Designing a nanobody against a Shewanella phage integrase

We begin with a tyrosine. It sits on a helix of our target, a phage integrase from Shewanella (possibly a single domain of it), with leucines and a histidine-bearing loop nearby. Nobody has measured binding here: every structure and outcome comes from computational prediction.

The target sequence is: MFYVYGVSMTLARKVAKKKCSTHDGVHPNRRLLTPEEYQAKLDEMTAERYKKMKPQRLSHSLSTPSLCSQYIALANTQEAHRDLHVRYRKSTGKTNPKTRKEIFSWVVYTGGLAA

The starting nanobody, numbered sequentially along its chain rather than by an antibody scheme, is: QVQLVESGGGLVQAGGSLRLSCAASGYTSSIKAMGWFRQAPGKEREGVAAMNIRNGPTLYADSVKGRFTISRDKGKNTVYLQMDSLKPEDTATYYCAASSDAFFMAGDAQWGQGTQVTVSS

Predicted complex (target, then binder):
Amino acid sequence: MFYVYGVSMTLARKVAKKKCSTHDGVHPNRRLLTPEEYQAKLDEMTAERYKKMKPQRLSHSLSTPSLCSQYIALANTQEAHRDLHVRYRKSTGKTNPKTRKEIFSWVVYTGGLAA
Amino acid sequence: QVQLVESGGGLVQAGGSLRLSCAASGYTSSIKAMGWFRQAPGKEREGVAAMNIRNGPTLYADSVKGRFTISRDKGKNTVYLQMDSLKPEDTATYYCAASSDAFFMAGDAQWGQGTQVTVSS
Repeated sequence: MFYVYGVSMTLARKVAKKKCSTHDGVHPNRRLLTPEEYQAKLDEMTAERYKKMKPQRLSHSLSTPSLCSQYIALANTQEAHRDLHVRYRKSTGKTNPKTRKEIFSWVVYTGGLAA
Repeated sequence: QVQLVESGGGLVQAGGSLRLSCAASGYTSSIKAMGWFRQAPGKEREGVAAMNIRNGPTLYADSVKGRFTISRDKGKNTVYLQMDSLKPEDTATYYCAASSDAFFMAGDAQWGQGTQVTVSS
């Protein structure tokens, strides 16, 4: 199974929104931002997050690298992305002694993608 | 928030056809992509088909290319999955998803409750 990783503007906005205060100032002299002020603040924080965030998993499991390439092409018709790449889980050949389950590691897929 | 309602699942013989529907309602102005995913018991959820509902590009998993067709109703936030030449391997719960991005990332995507498709041999 394969997974698309990277940073999207949608993801950056989601992260920024969790941290974006609806107020200006510090307690006890806070005031509520106008919708315009809040949106401007959110846009700035989003741009900063987009530049600085480490790649995150962007997709559900996908059966092939070709399907990953198709999702990347579709995504690029909609918004900017950064550091898009594909990862998969590869068996290490080892077993976790506590759970008795096979140990996997994440590997970057390097087999070529149509971008 | 967006609400998604799937319909059209059921039991069908191998080689048969089904058409799934997914209607989106609520705050739909942010939706840019809709798609279909499926999950069989004990397996991971996998992408089946998706499209950009704004400008129309589509994609398909290799296992369904040439058999399944995703489409949309122009002027509505409704997508369809026409499933032809069905195989027992297509047996799964099928989920509709809608997202503001094309990847349908968990936490950013809205999902329907799923509709069961069972293909008997």

That tyrosine is the target's Y71. At the start, the binder's CDR3 rests F103 and F104 against it, while CDR2 lies along the same helix. Each mutant is made from the best design so far, which we call the reference. Substitutions are always in the binder.

Mutant 1. Bearing A33L, L59V and S100D, the binder is predicted to bind more strongly. In CDR3, D100 forms a salt bridge with the target's K14, which the serine could not. In CDR2, V59 keeps the leucine's contacts with target Q70, Y71 and L74, while L33 in CDR1 only grazes L74. Binder K32 also engages target T10 and E79. The charge pairs are a plausible explanation, but no single substitution can take the credit. All three are carried forward.

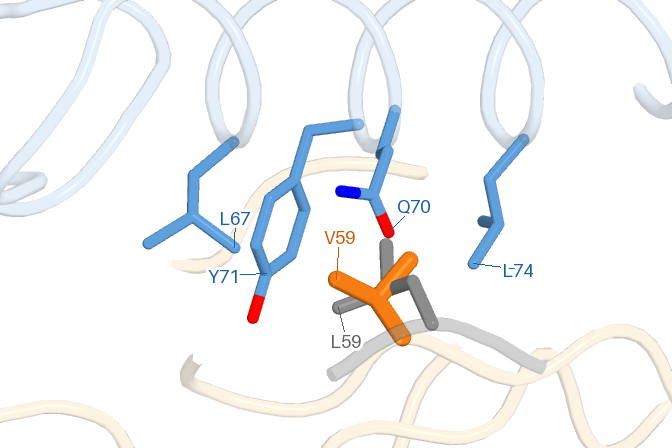
L59V beside target L67, Q70, Y71 and L74, with the old side chain gray, the new one orange and target residues blue. Dashes in these pictures mark polar contacts in a single prediction; a bond that most other predictions lack is treated as absent in the text.

Mutant 2. Following G107V in CDR3, computed affinity decreases relative to the reference. The glycine hardly reaches target K14, whereas valine leans against R57. Elsewhere, however, binder K32 loses its hydrogen bond to T10, and binder N52 its packing against L74 and Q78. The added side chain may shift how the binder sits, so we keep glycine.

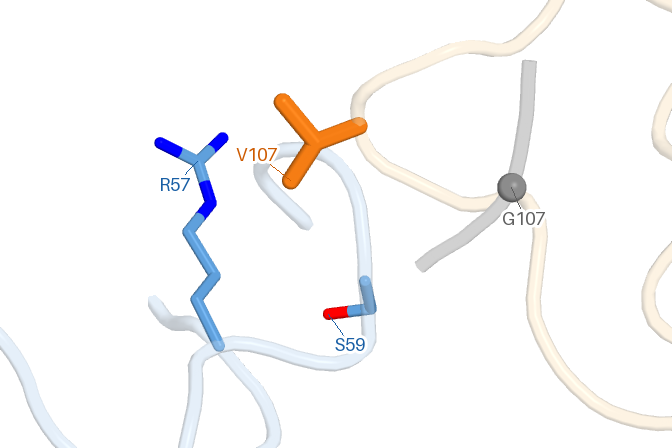
G107V near target R57 and S59, with the old binder laid onto the new pose.

Mutant 3. With G107D, interaction with the target is predicted to be disfavoured. The aspartate finds no lasting partner, and binder M105 and A106 lose their backbone hydrogen bonds to target L58. Since nonpolar and charged replacements both do worse, the loop probably needs glycine's small size or flexibility. G107 stays.

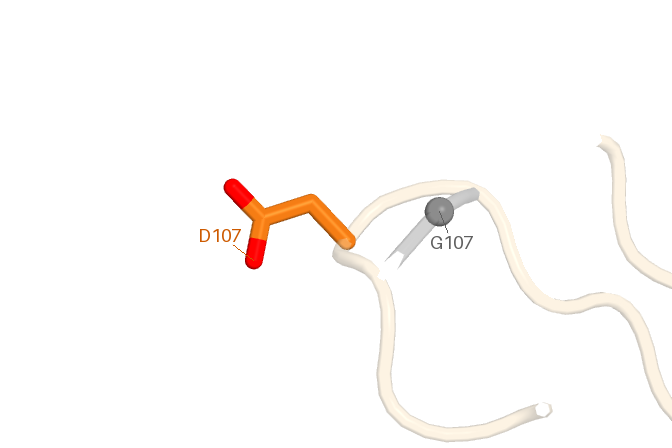
G107D, with the old binder laid onto the new pose and no target residue close enough to draw.

Mutant 4. The K32Y variant is expected to bind about as well as the reference. In CDR1, the lysine hydrogen-bonds to target T10 and pairs with E79. Tyrosine gives up both, but bonds to T77 and still lies against Q78, while binder D101 picks up hydrogen bonds to T10 and H81. One polar network seems to replace another, and we retain K32.

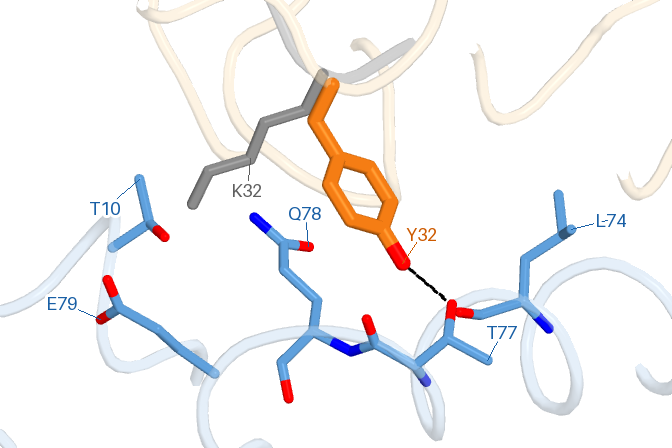
K32Y among target T10, L74, T77, Q78 and E79.

Mutant 5. A106G likely makes the binder neither tighter nor looser in the model. This CDR3 alanine touches target L58 and forms a backbone hydrogen bond with it. Glycine loses the packing but keeps the bond, suggesting that the methyl group contributes little. The reference is unchanged.

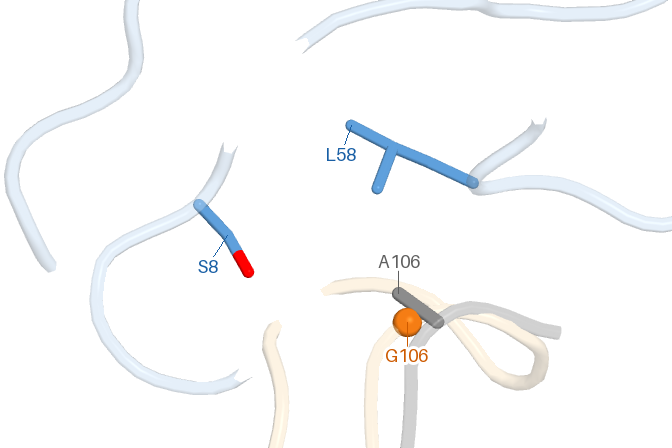
A106G near target S8 and L58.

Mutant 6. In the F104L variant, predicted recognition of the target is much poorer. The CDR3 phenylalanine rests against the target's H60; leucine loses that contact and merely brushes L58. Both side chains are hydrophobic, so the flat ring probably matters, as it suits the face of a histidine. We keep F104.

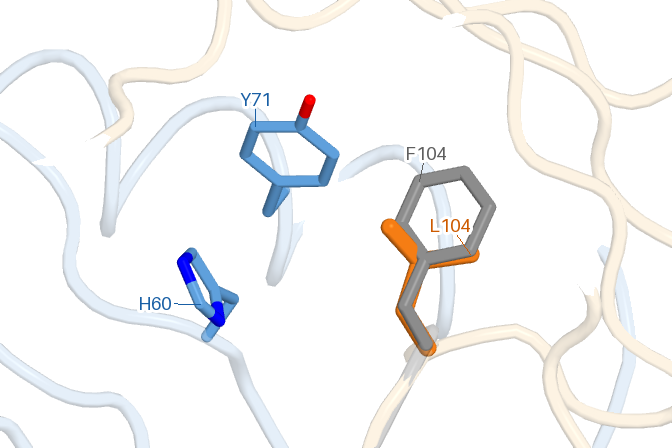
F104L beside target H60 and Y71.

Mutant 7. Bearing N52F in CDR2, the binder is modelled as binding more strongly. Asparagine lies against target L74 and Q78 and hydrogen-bonds to the latter. Phenylalanine keeps the packing, and binder N55 takes over the bond to Q78, leaving the backbone of T77. A larger nonpolar surface likely covers L74 better. This is our new reference.

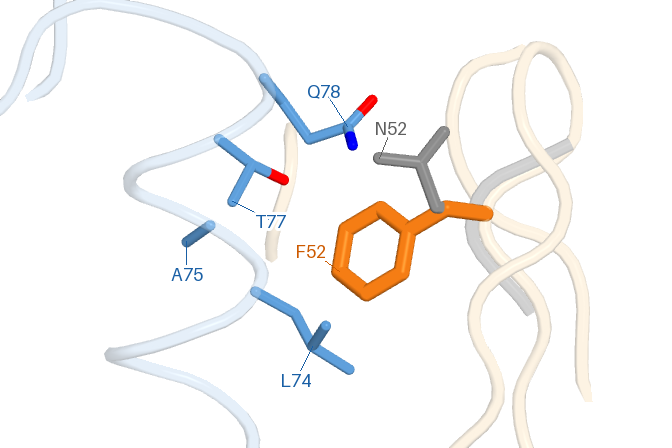
N52F against target L74, A75, T77 and Q78.

Mutant 8. Following L33K, N55Q and F103H, predicted affinity falls sharply, and the binder can no longer be placed reliably. In the reference, L33 has no stable contact, N55 bonds to target Q78, and F103 nestles among V4, L58, S59, Y71, A75 and H81. A polar histidine may suit that largely hydrophobic pocket badly, but we cannot separate the three effects. None is kept.

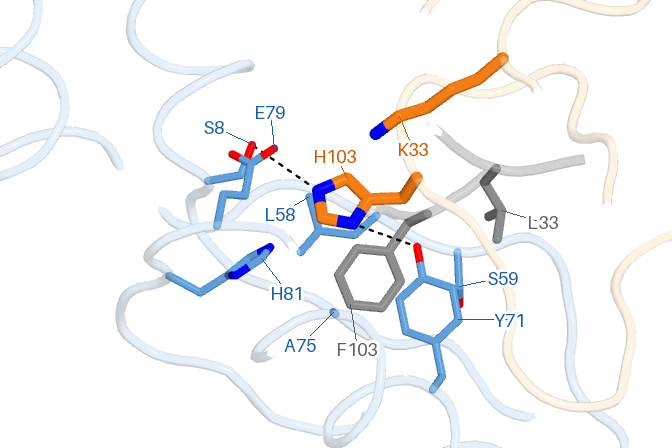
F103H and L33K, shown with target residues including L58, Y71, A75 and H81.

Mutant 9. With M105R in CDR3, the interaction is predicted to be favoured. Methionine lies against target L58; arginine preserves that contact and adds a hydrogen bond to the backbone of R57. Binder F103 trades H81 for L84, and F104 touches Y71. Arginine's long stem and hydrogen-donating tip seem to suit this loop, despite the target's own positive charge. R105 joins the reference.

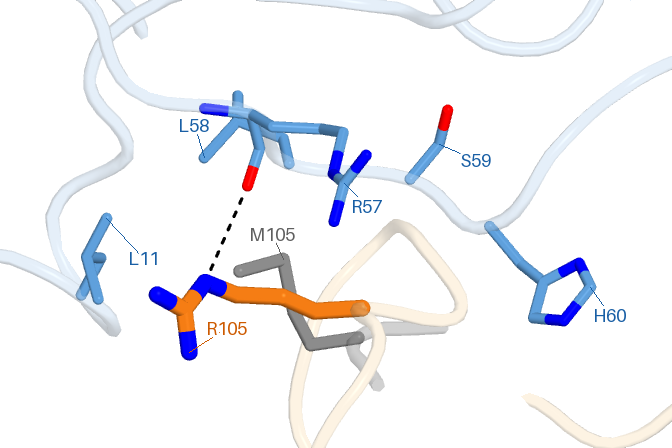
M105R beside target L11, R57, L58, S59 and H60.

Mutant 10. The A109V variant is computed to be a stronger binder than the reference. Neither side chain holds a contact with the target. Binder A102 regains Q78, while other contacts with Q70 and Y71 disappear, so the interface does not explain the gain. Valine might steady CDR3, and we carry it forward.

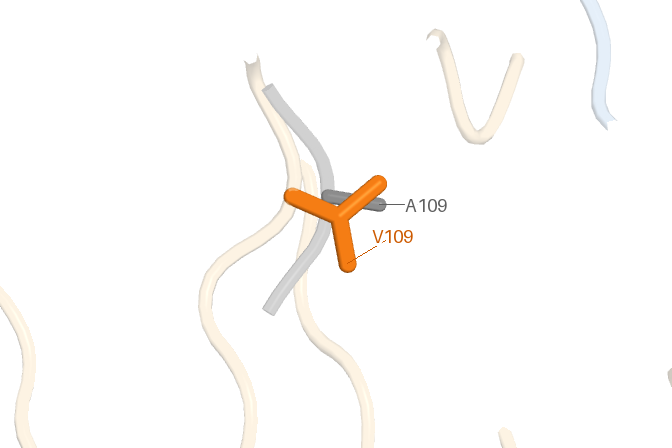
A109V, with no target residue close enough to draw.

Mutant 11. I53S in CDR2 leaves predicted binding about where it was. Isoleucine has no regular partner, and serine only skims target Q78. The hydrogen bond to Q78 passes from binder N55 to the backbone of R54, apparently an even exchange. We stay with I53.

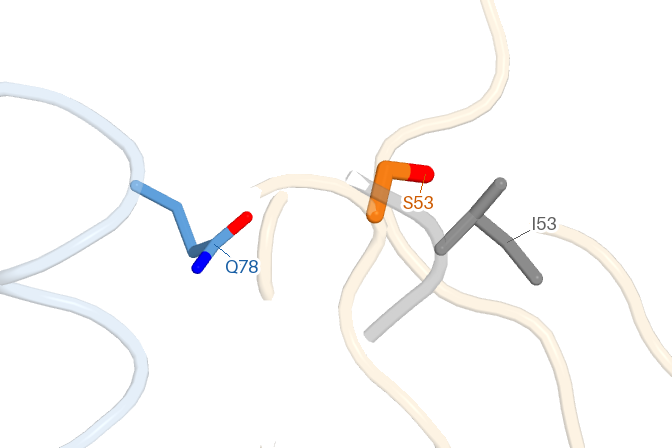
I53S near target Q78.

Mutant 12. In the F104T variant, modelled recognition is far poorer, with no dependable placement of the binder. In the reference, F104 holds target H60 through both its ring and a backbone hydrogen bond. Small, polar threonine presumably cannot replace that surface, so phenylalanine remains.

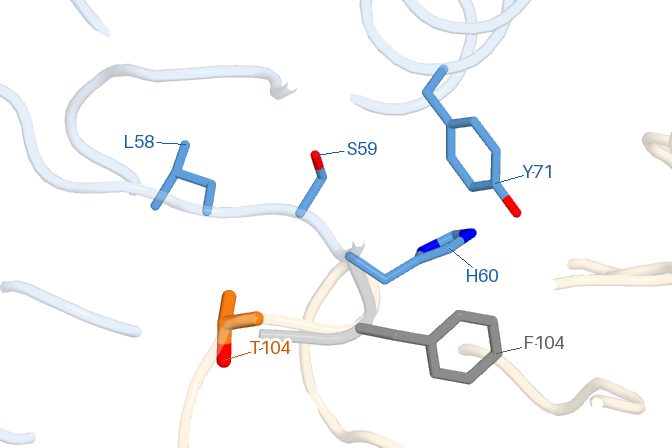
F104T near target L58, S59, H60 and Y71, with the variant laid onto the earlier design's pose.

Mutant 13. Bearing R105E, the binder is predicted to bind less strongly. Glutamate makes a salt bridge with target R57 and keeps the backbone bond to L58. But it gives up arginine's contact with L11 and hydrogen bond to the R57 backbone, and binder F104 lets go of H60. The charge pair apparently cannot repay those losses, and R105 is retained.

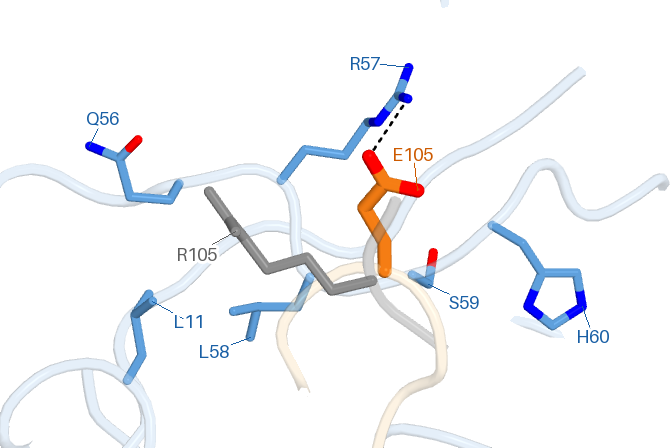
R105E among target L11, Q56, R57, L58, S59 and H60.

Mutant 14. Following F104Y, computed affinity drops steeply. Tyrosine preserves the backbone hydrogen bond to target H60 but loses the packing against it. An aromatic ring alone therefore seems insufficient; the extra hydroxyl may crowd the site or be costly to bury. The reference stands.

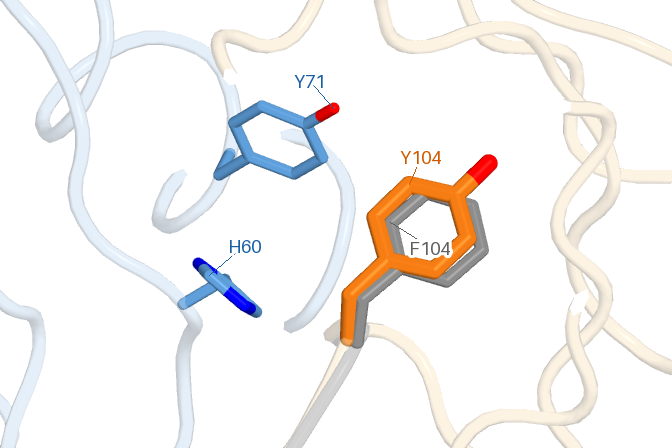
F104Y beside target H60 and Y71.

Mutant 15. With T58I, F103L and F104L, the interaction is predicted to be heavily disfavoured, and its geometry becomes uncertain. T58 in CDR2 scarcely meets target L74, whereas F103 occupies the pocket beside Y71 and F104 covers H60. F104L was already damaging alone in an earlier reference, so we cannot judge its companions. All are discarded.

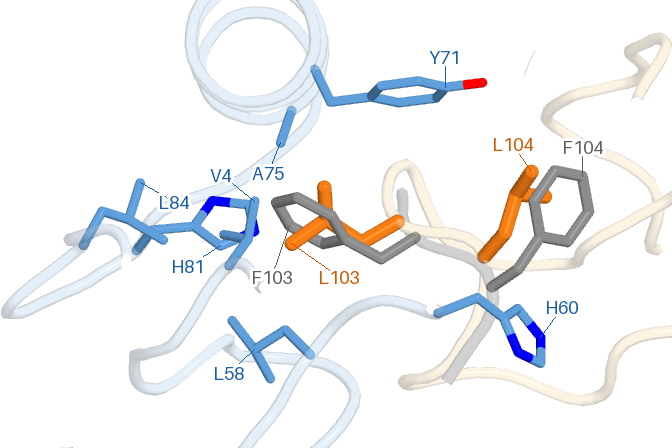
F103L and F104L, shown with target residues including V4, L58, H60 and Y71.

Mutant 16. The variant with F52L, D101L and R105Y is a far weaker binder in the prediction. L52 still meets target L74 and Q78. L101 avoids aspartate's like-charge approach to E79 but loses its hydrogen bond to S8. Y105 stays against L11 and L58, yet forfeits the hydrogen bonds to the R57 and L58 backbone. Lost polar contacts may be responsible, though no substitution is isolated. We keep the reference.

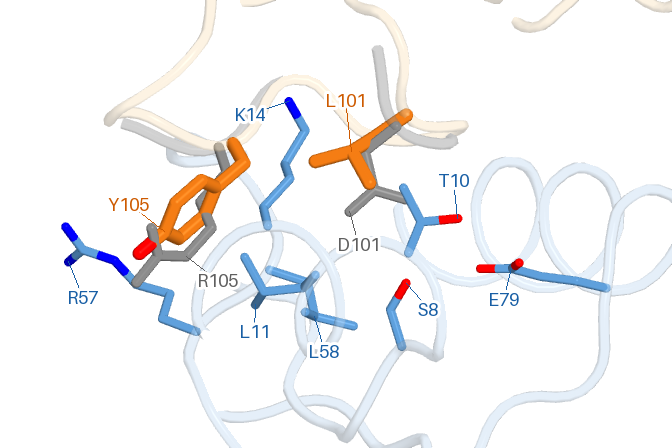
R105Y and D101L, shown with target residues including S8, T10, R57, L58 and E79.

The best design is therefore mutant 10, carrying A33L, N52F, L59V, S100D, M105R and A109V. Its interface is confidently modelled, and it is predicted to bind far better than the starting nanobody.

Its sequence is: QVQLVESGGGLVQAGGSLRLSCAASGYTSSIKLMGWFRQAPGKEREGVAAMFIRNGPTVYADSVKGRFTISRDKGKNTVYLQMDSLKPEDTATYYCAASDDAFFRAGDVQWGQGTQVTVSS

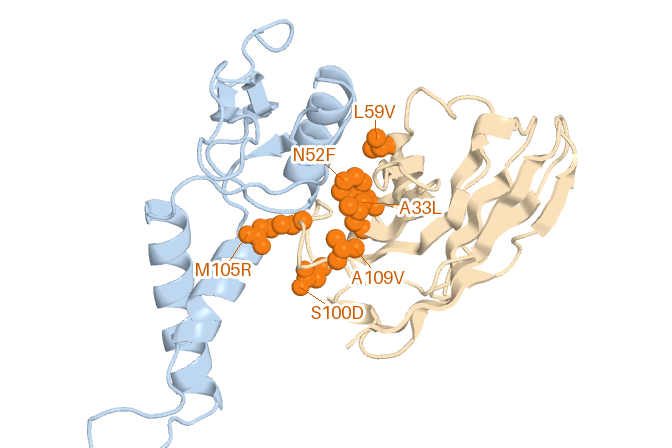
The whole final complex, with the target pale blue, the binder pale orange and side chains that differ from the start as orange spheres.

So what does this target want? The predictions favour a pair of phenylalanines in CDR3. F104 covers the target's H60, and leucine, threonine and tyrosine all do much worse there. F103 fills the pocket lined by target V4, L58, Y71, A75 and L84, although it was only ever changed alongside other residues. Next to them, arginine at binder position 105 lies against target L11 and L58 and bonds to the loop's backbone. In CDR2, a large nonpolar ring at 52 suits target L74 and Q78.

Around this core, binder D100 and D108 pair with target K14, and K32 with E79, though their individual value is unproven. Valine is favoured over alanine at 109, while binder positions 32, 53 and 106 tolerate the replacements tried. The predictions advise against altering F104, putting valine or aspartate in place of G107, or pursuing a salt bridge from 105 at the expense of the hold on H60.